The surface covered by this nanobody lay on an acyl carrier protein from Bacteroidia. It ran from the end of a helix through the loops and short helical turns that followed, mixing hydrophobic side chains with acidic ones.

Target sequence: MITKDKVQSKLIDFLCCQFLVEESDIELEESLIDTGIIDSMGLIEIAFYIEKEYSFKVTEVMMNSANFGSVYKIVDFITNQSLLLGRIG

Starting nanobody: QVQLVEYGGGSVQAGGYLRLSCVASGSSLSKYAAGWYRQAPGKERELVASIYPSGDFFYADSVKGRFTISRDNAKNTVYLQMNSLKPEDTAVYYCAASLGRGRSGGYWGQGTQVTVSS

Residues are numbered sequentially along each chain, without an antibody numbering scheme. All structures and binding outcomes were computed, and none was measured.

In the starting model, the binder's A33 (CDR1), Y37 (framework) and S98 (CDR3) gathered around the target's L20. Framework residues Y37 and L47 met the target's C17, while E44 formed a salt bridge with the target's K52. CDR2 faced the target's V21 and E22, and CDR3 reached its I37 and D39. This nanobody was the first baseline, the best design so far, against which replacements were compared.

Once Y52->K in CDR2 and G100->D in CDR3 were introduced, the predicted interaction weakened sharply. The binder's Y52 had lain against the target's V21 and E22 and hydrogen bonded to the V21 backbone, while G100 had made a backbone hydrogen bond with the target's I37. The variant could not be placed reliably. Losing the ring or adding a carboxylate near an acidic surface could each have been responsible.

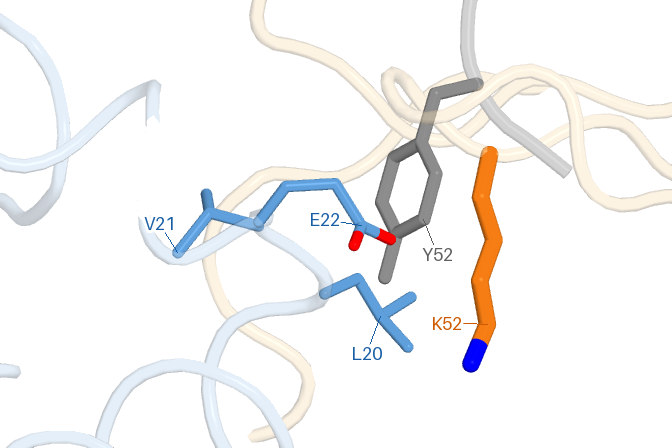
Y52->K beside target residues L20, V21 and E22, with the old side chain gray, the new one orange and the target's residues blue. The close-ups each come from a single predicted structure, whose polar contacts are dashed; only those that persist from model to model count as bonds in the text.

With G100->D and S104->R, both in CDR3, the modelled grip on the target was far looser than before. S104 had hydrogen bonded to the target's D39, which might seem a natural partner for arginine, but no dependable pose emerged. Suspicion fell on D100, shared with the previous design, although it was never tested alone.

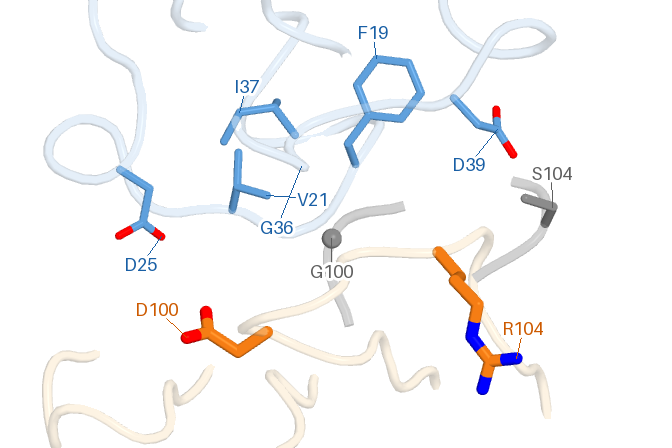
G100->D and S104->R laid onto the baseline pose, near target residues D25, G36, I37 and D39.

The CDR3 replacements S98->W and L99->E reduced predicted affinity. S98 had rested against the target's L20, whereas L99 had no consistent partner. The variant's position was uncertain, so an awkward fit of the bulky indole could not be distinguished from the cost of another negative charge.

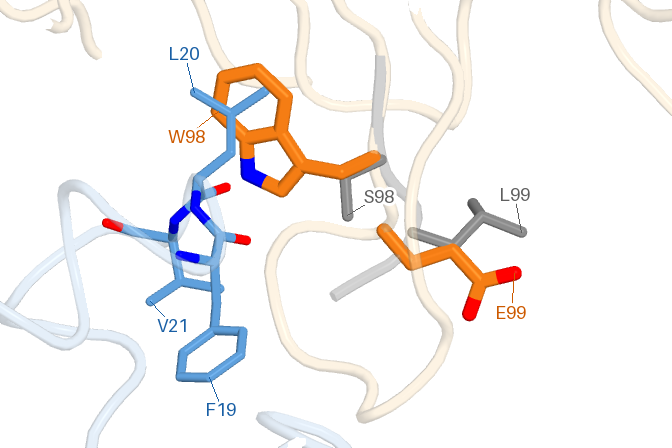
S98->W and L99->E laid onto the baseline pose, near target residues F19, L20 and V21.

The binder with A96->N and S98->W was expected to bind less avidly than the baseline. A96, at the base of CDR3, had only grazed the target's L20, and asparagine put a larger, polar group near that leucine. Again the pose was unresolved. Tryptophan at 98 had now accompanied a predicted loss with two different partners, suggesting that it suited the site poorly.

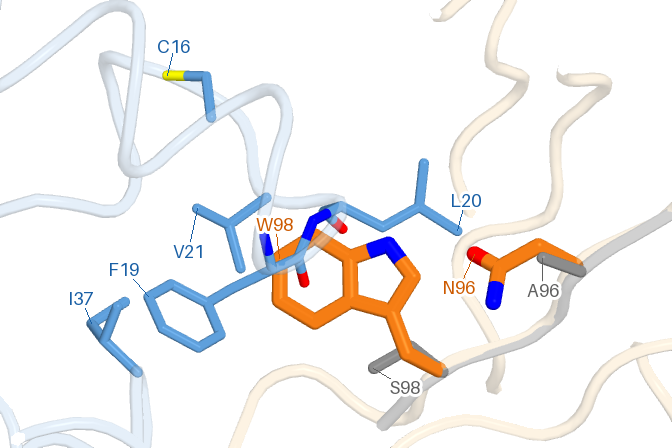
A96->N and S98->W laid onto the baseline pose, near target residues C16, F19, L20 and I37.

The computed affinity conferred by S98->V trailed that of the baseline. Valine might have been expected to improve on serine's contact with the target's L20, yet it gave no trustworthy pose. Because this replacement stood alone, it suggested that a nonpolar neighbor was insufficient reason to make position 98 more hydrophobic.

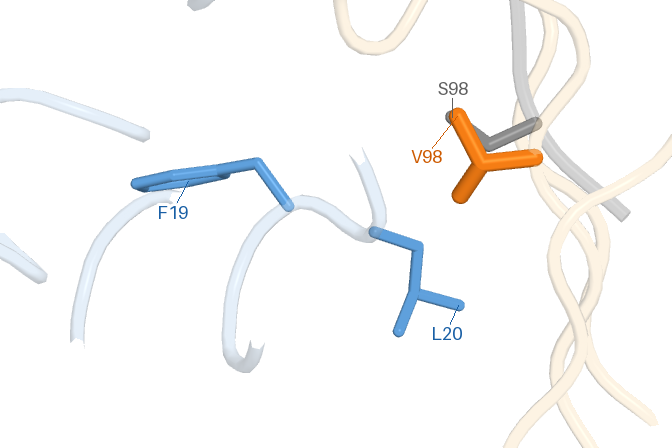
S98->V beside target residues F19 and L20.

Once G35->Y in CDR1 and S98->N were introduced, the modelled interaction became much weaker. The binder's G35 had lain at the fringe of the target's L20, and a tyrosine ring may have crowded the space that leucine occupied. Asparagine offered a short polar group at 98, but without a settled pose its contribution remained unknown.

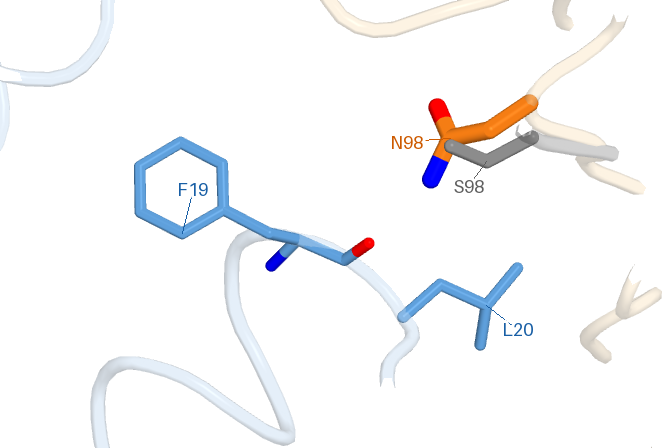
S98->N laid onto the baseline pose, near target residues F19 and L20.

The S54->Y variant's predicted grip was far looser than before. This CDR2 serine had hydrogen bonded to the target's E22, and the variant had no reliable placement. Tyrosine also carries a hydroxyl, but holds it much farther from the backbone, so the site probably needed a donor of serine's short reach.

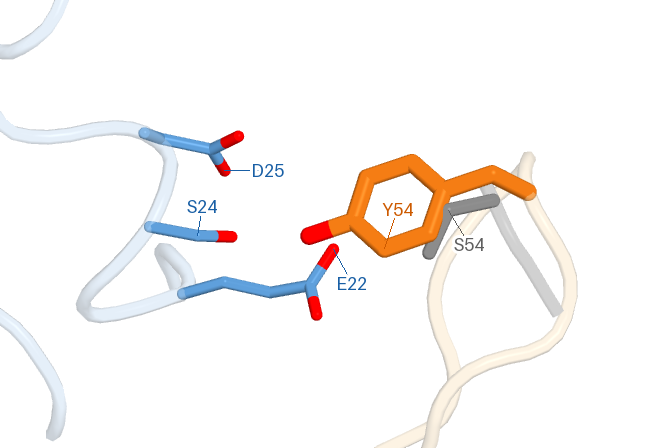
S54->Y laid onto the baseline pose, near target residues E22, S24 and D25.

Together, S98->R and G100->P greatly enhanced predicted affinity. Where serine had simply touched the target's L20, R98 hydrogen bonded to the backbone of the target's F19, G36 and I37. Arginine has both the length to reach backbone carbonyls and a guanidinium group that can donate to several at once, a combination that tryptophan, valine and asparagine lack.

P100 gave up glycine's bond to the target's I37 and found no regular partner, though it may have constrained the loop. The pose shifted: the binder's S104 lost the target's D39, while R101 gained a salt bridge with the target's E27 and a hydrogen bond to its D25 backbone. Neither replacement was tested alone, so the credit belonged to the pair, which was carried into a new baseline.

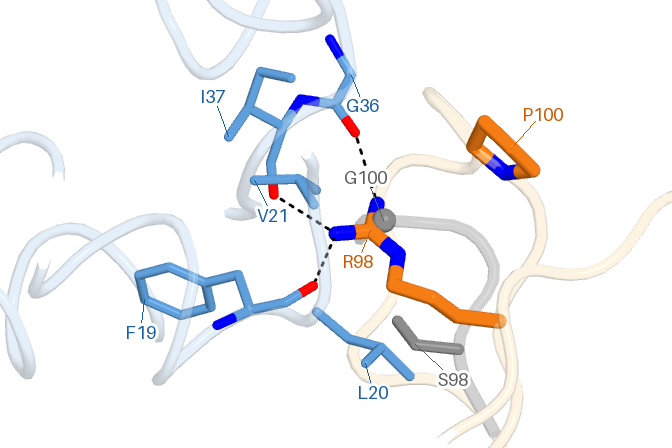
S98->R and G100->P among target residues F19, L20, V21, G36 and I37.

The binder with R101->S and R103->E in CDR3 was predicted to bind far less avidly than this baseline. R101 had engaged the target's D25 and E27, and R103 had lain against the target's I33 and hydrogen bonded to its backbone. No credible pose remained. Removing both positive charges and adding a negative one probably left the loop ill matched to the acidic surface.

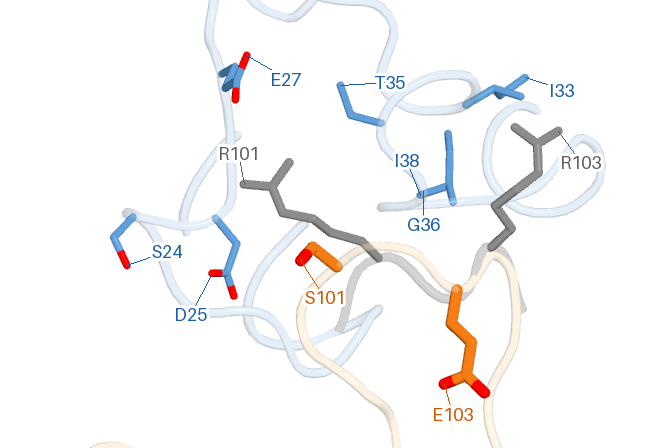
R101->S and R103->E near target residues D25, E27, I33 and G36.

The modelled affinity conferred by Y52->W and D56->E in CDR2 fell far below the baseline's. The binder's Y52 had covered the target's V21 and E22, while D56 sat near the like charge of E22. Tryptophan enlarged the ring and glutamate extended the acid without removing its charge. Either might have disturbed the fit, but the pose was too uncertain to tell.

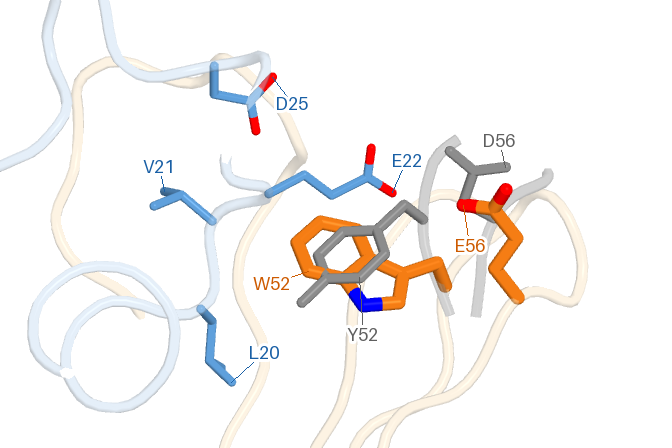
Y52->W and D56->E near target residues L20, V21, E22 and D25.

Once S54->D was introduced, the computed interaction weakened greatly, and the binder could not be positioned with confidence. A hydroxyl bonded to the target's E22 had become a carboxylate likely to repel it. Taken with the tyrosine result, this suggested that position 54 needed to be both small and able to donate a hydrogen bond.

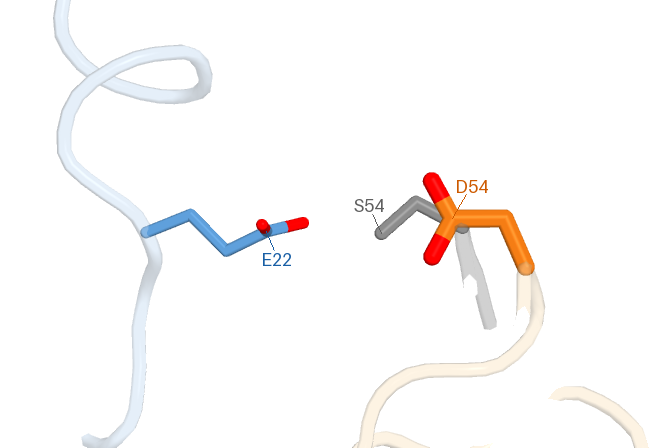
S54->D laid onto the baseline pose, near the target's E22.

The Y52->L variant's grip was predicted to be much looser than before. Leucine kept hydrophobic bulk but gave up the flat ring that had rested on the target's V21 and E22, along with its hydroxyl, and no firm pose was found. Tyrosine's particular shape and polarity seemed to matter, a reading consistent with the lysine and tryptophan designs, although those had carried other replacements too.

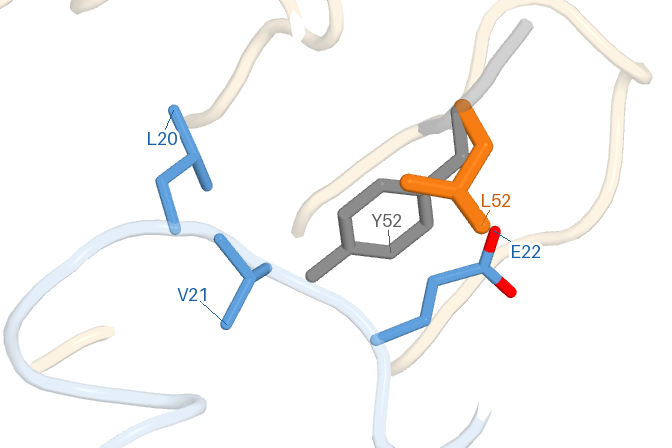
Y52->L laid onto the baseline pose, near target residues L20, V21 and E22.

The R103->K replacement reduced predicted affinity despite conserving charge. Arginine had contacted the target's I33 and its backbone, whereas lysine made no lasting contact. The pose moved, separating the binder's E44 from the target's K52 and breaking the bonds from R101 to the target's D25 and E27. The broad guanidinium group apparently helped hold the binder in register in a way that an amine could not.

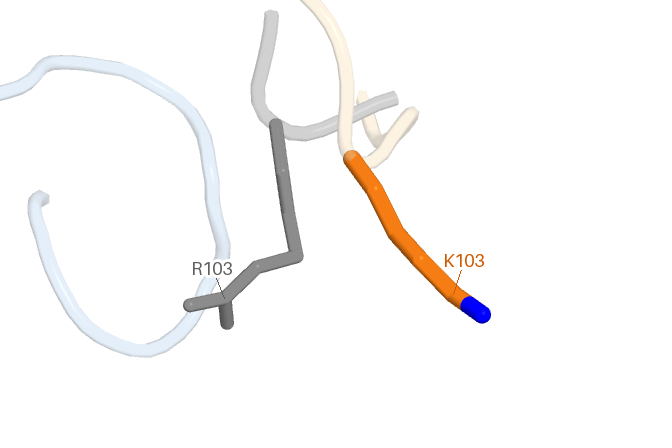
R103->K, with the old binder laid onto the new pose and no target residue near enough to be drawn.

The binder with D56->S was expected to bind more avidly than the baseline. Aspartate had placed a negative charge beside the target's E22, and serine hydrogen bonded to that same glutamate. A likely repulsion had thus become an attraction, which the earlier glutamate at 56 could not have offered. R98 also came into contact with the target's V21. S56 was kept in the new baseline.

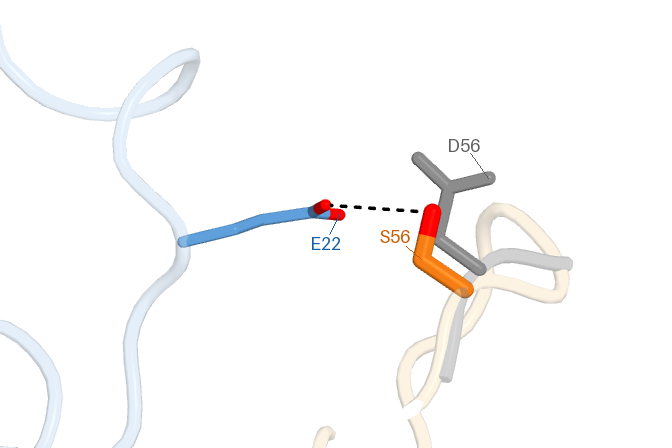
D56->S beside the target's E22.

The predicted affinity conferred by P100->Y trailed that of the baseline. Proline had only brushed the target's D25, while tyrosine lay against it and formed a hydrogen bond. These added contacts did not explain the decline, and proline was retained.

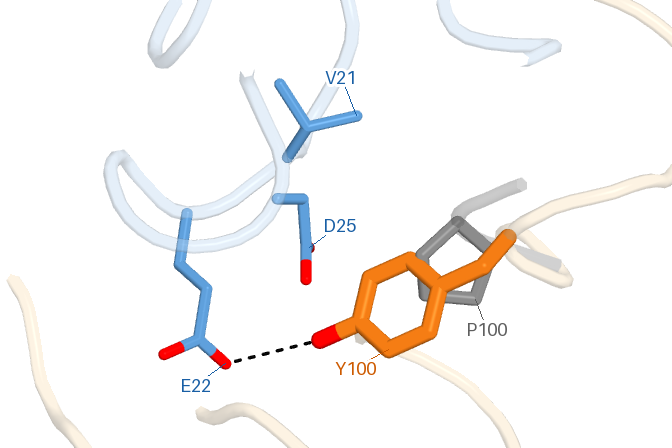
P100->Y near target residues V21, E22 and D25.

Once P100->Y was introduced together with G106->I, also in CDR3, the modelled interaction strengthened. Glycine at 106 had lacked a stable contact, but isoleucine settled against the target's F19. Y100 now rested on and hydrogen bonded to the target's E22 instead of D25. Elsewhere, R101 formed a salt bridge with D25, R103 touched the target's G36, and S104 made a backbone hydrogen bond with G36.

Since Y100 alone had been unfavorable, I106 made the difference, plausibly by anchoring the loop on a hydrophobic ring. Whether it would have helped with proline still at 100 was not tested. Both replacements were carried forward.

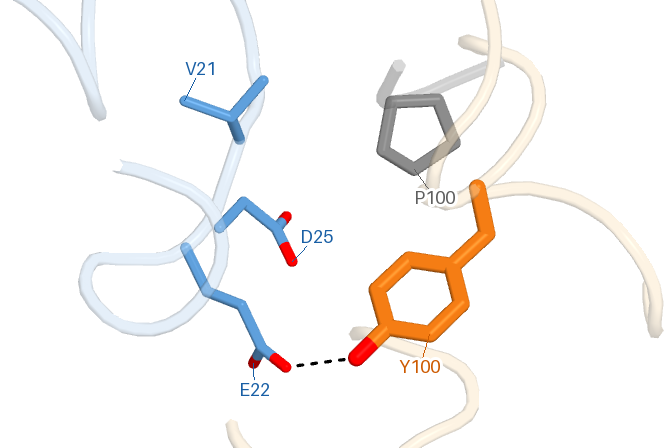
P100->Y, in the design that also carried G106->I, near target residues V21, E22 and D25.

That design was the best overall. It differed from the start by D56->S, S98->R, G100->Y and G106->I, had a confidently modelled interface, and was predicted to bind far more strongly than the starting nanobody.

Final nanobody: QVQLVEYGGGSVQAGGYLRLSCVASGSSLSKYAAGWYRQAPGKERELVASIYPSGSFFYADSVKGRFTISRDNAKNTVYLQMNSLKPEDTAVYYCAARLYRGRSGIYWGQGTQVTVSS

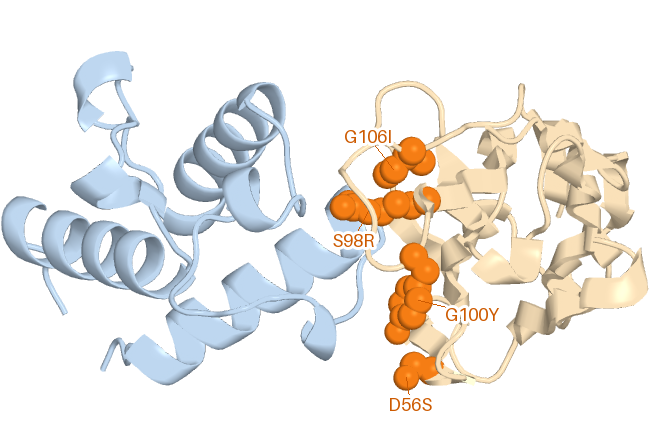
The whole final complex, with the target pale blue, the binder pale orange and the side chains that differ from the start shown as orange spheres.

The predictions favored a binder that answered the target's acids and exposed backbone with hydrogen bond donors while covering its hydrophobic patch. In CDR3, this meant arginine at 98 for the backbone of the target's F19, G36 and I37, at 101 for its D25, and at 103 for the backbone of its I33 and D34. Isoleucine at 106 covered the target's F19, and tyrosine at 100 was favored only in its company. In CDR2, the preference was for tyrosine at 52 over the target's V21 and E22, with small hydroxyl side chains at 54 and 56 bonding to E22. The unchanged A33, Y37, L47 and F58 met the target's L20 or C17, and E44 paired with its K52.

The predictions disfavored acidic residues facing the target's E22, a large ring at 54, leucine at 52, valine at 98 and lysine at 103. With less certainty, because those replacements came in pairs, they also argued against new acids in CDR3 and bulky rings at 35 or 98 beside the target's L20.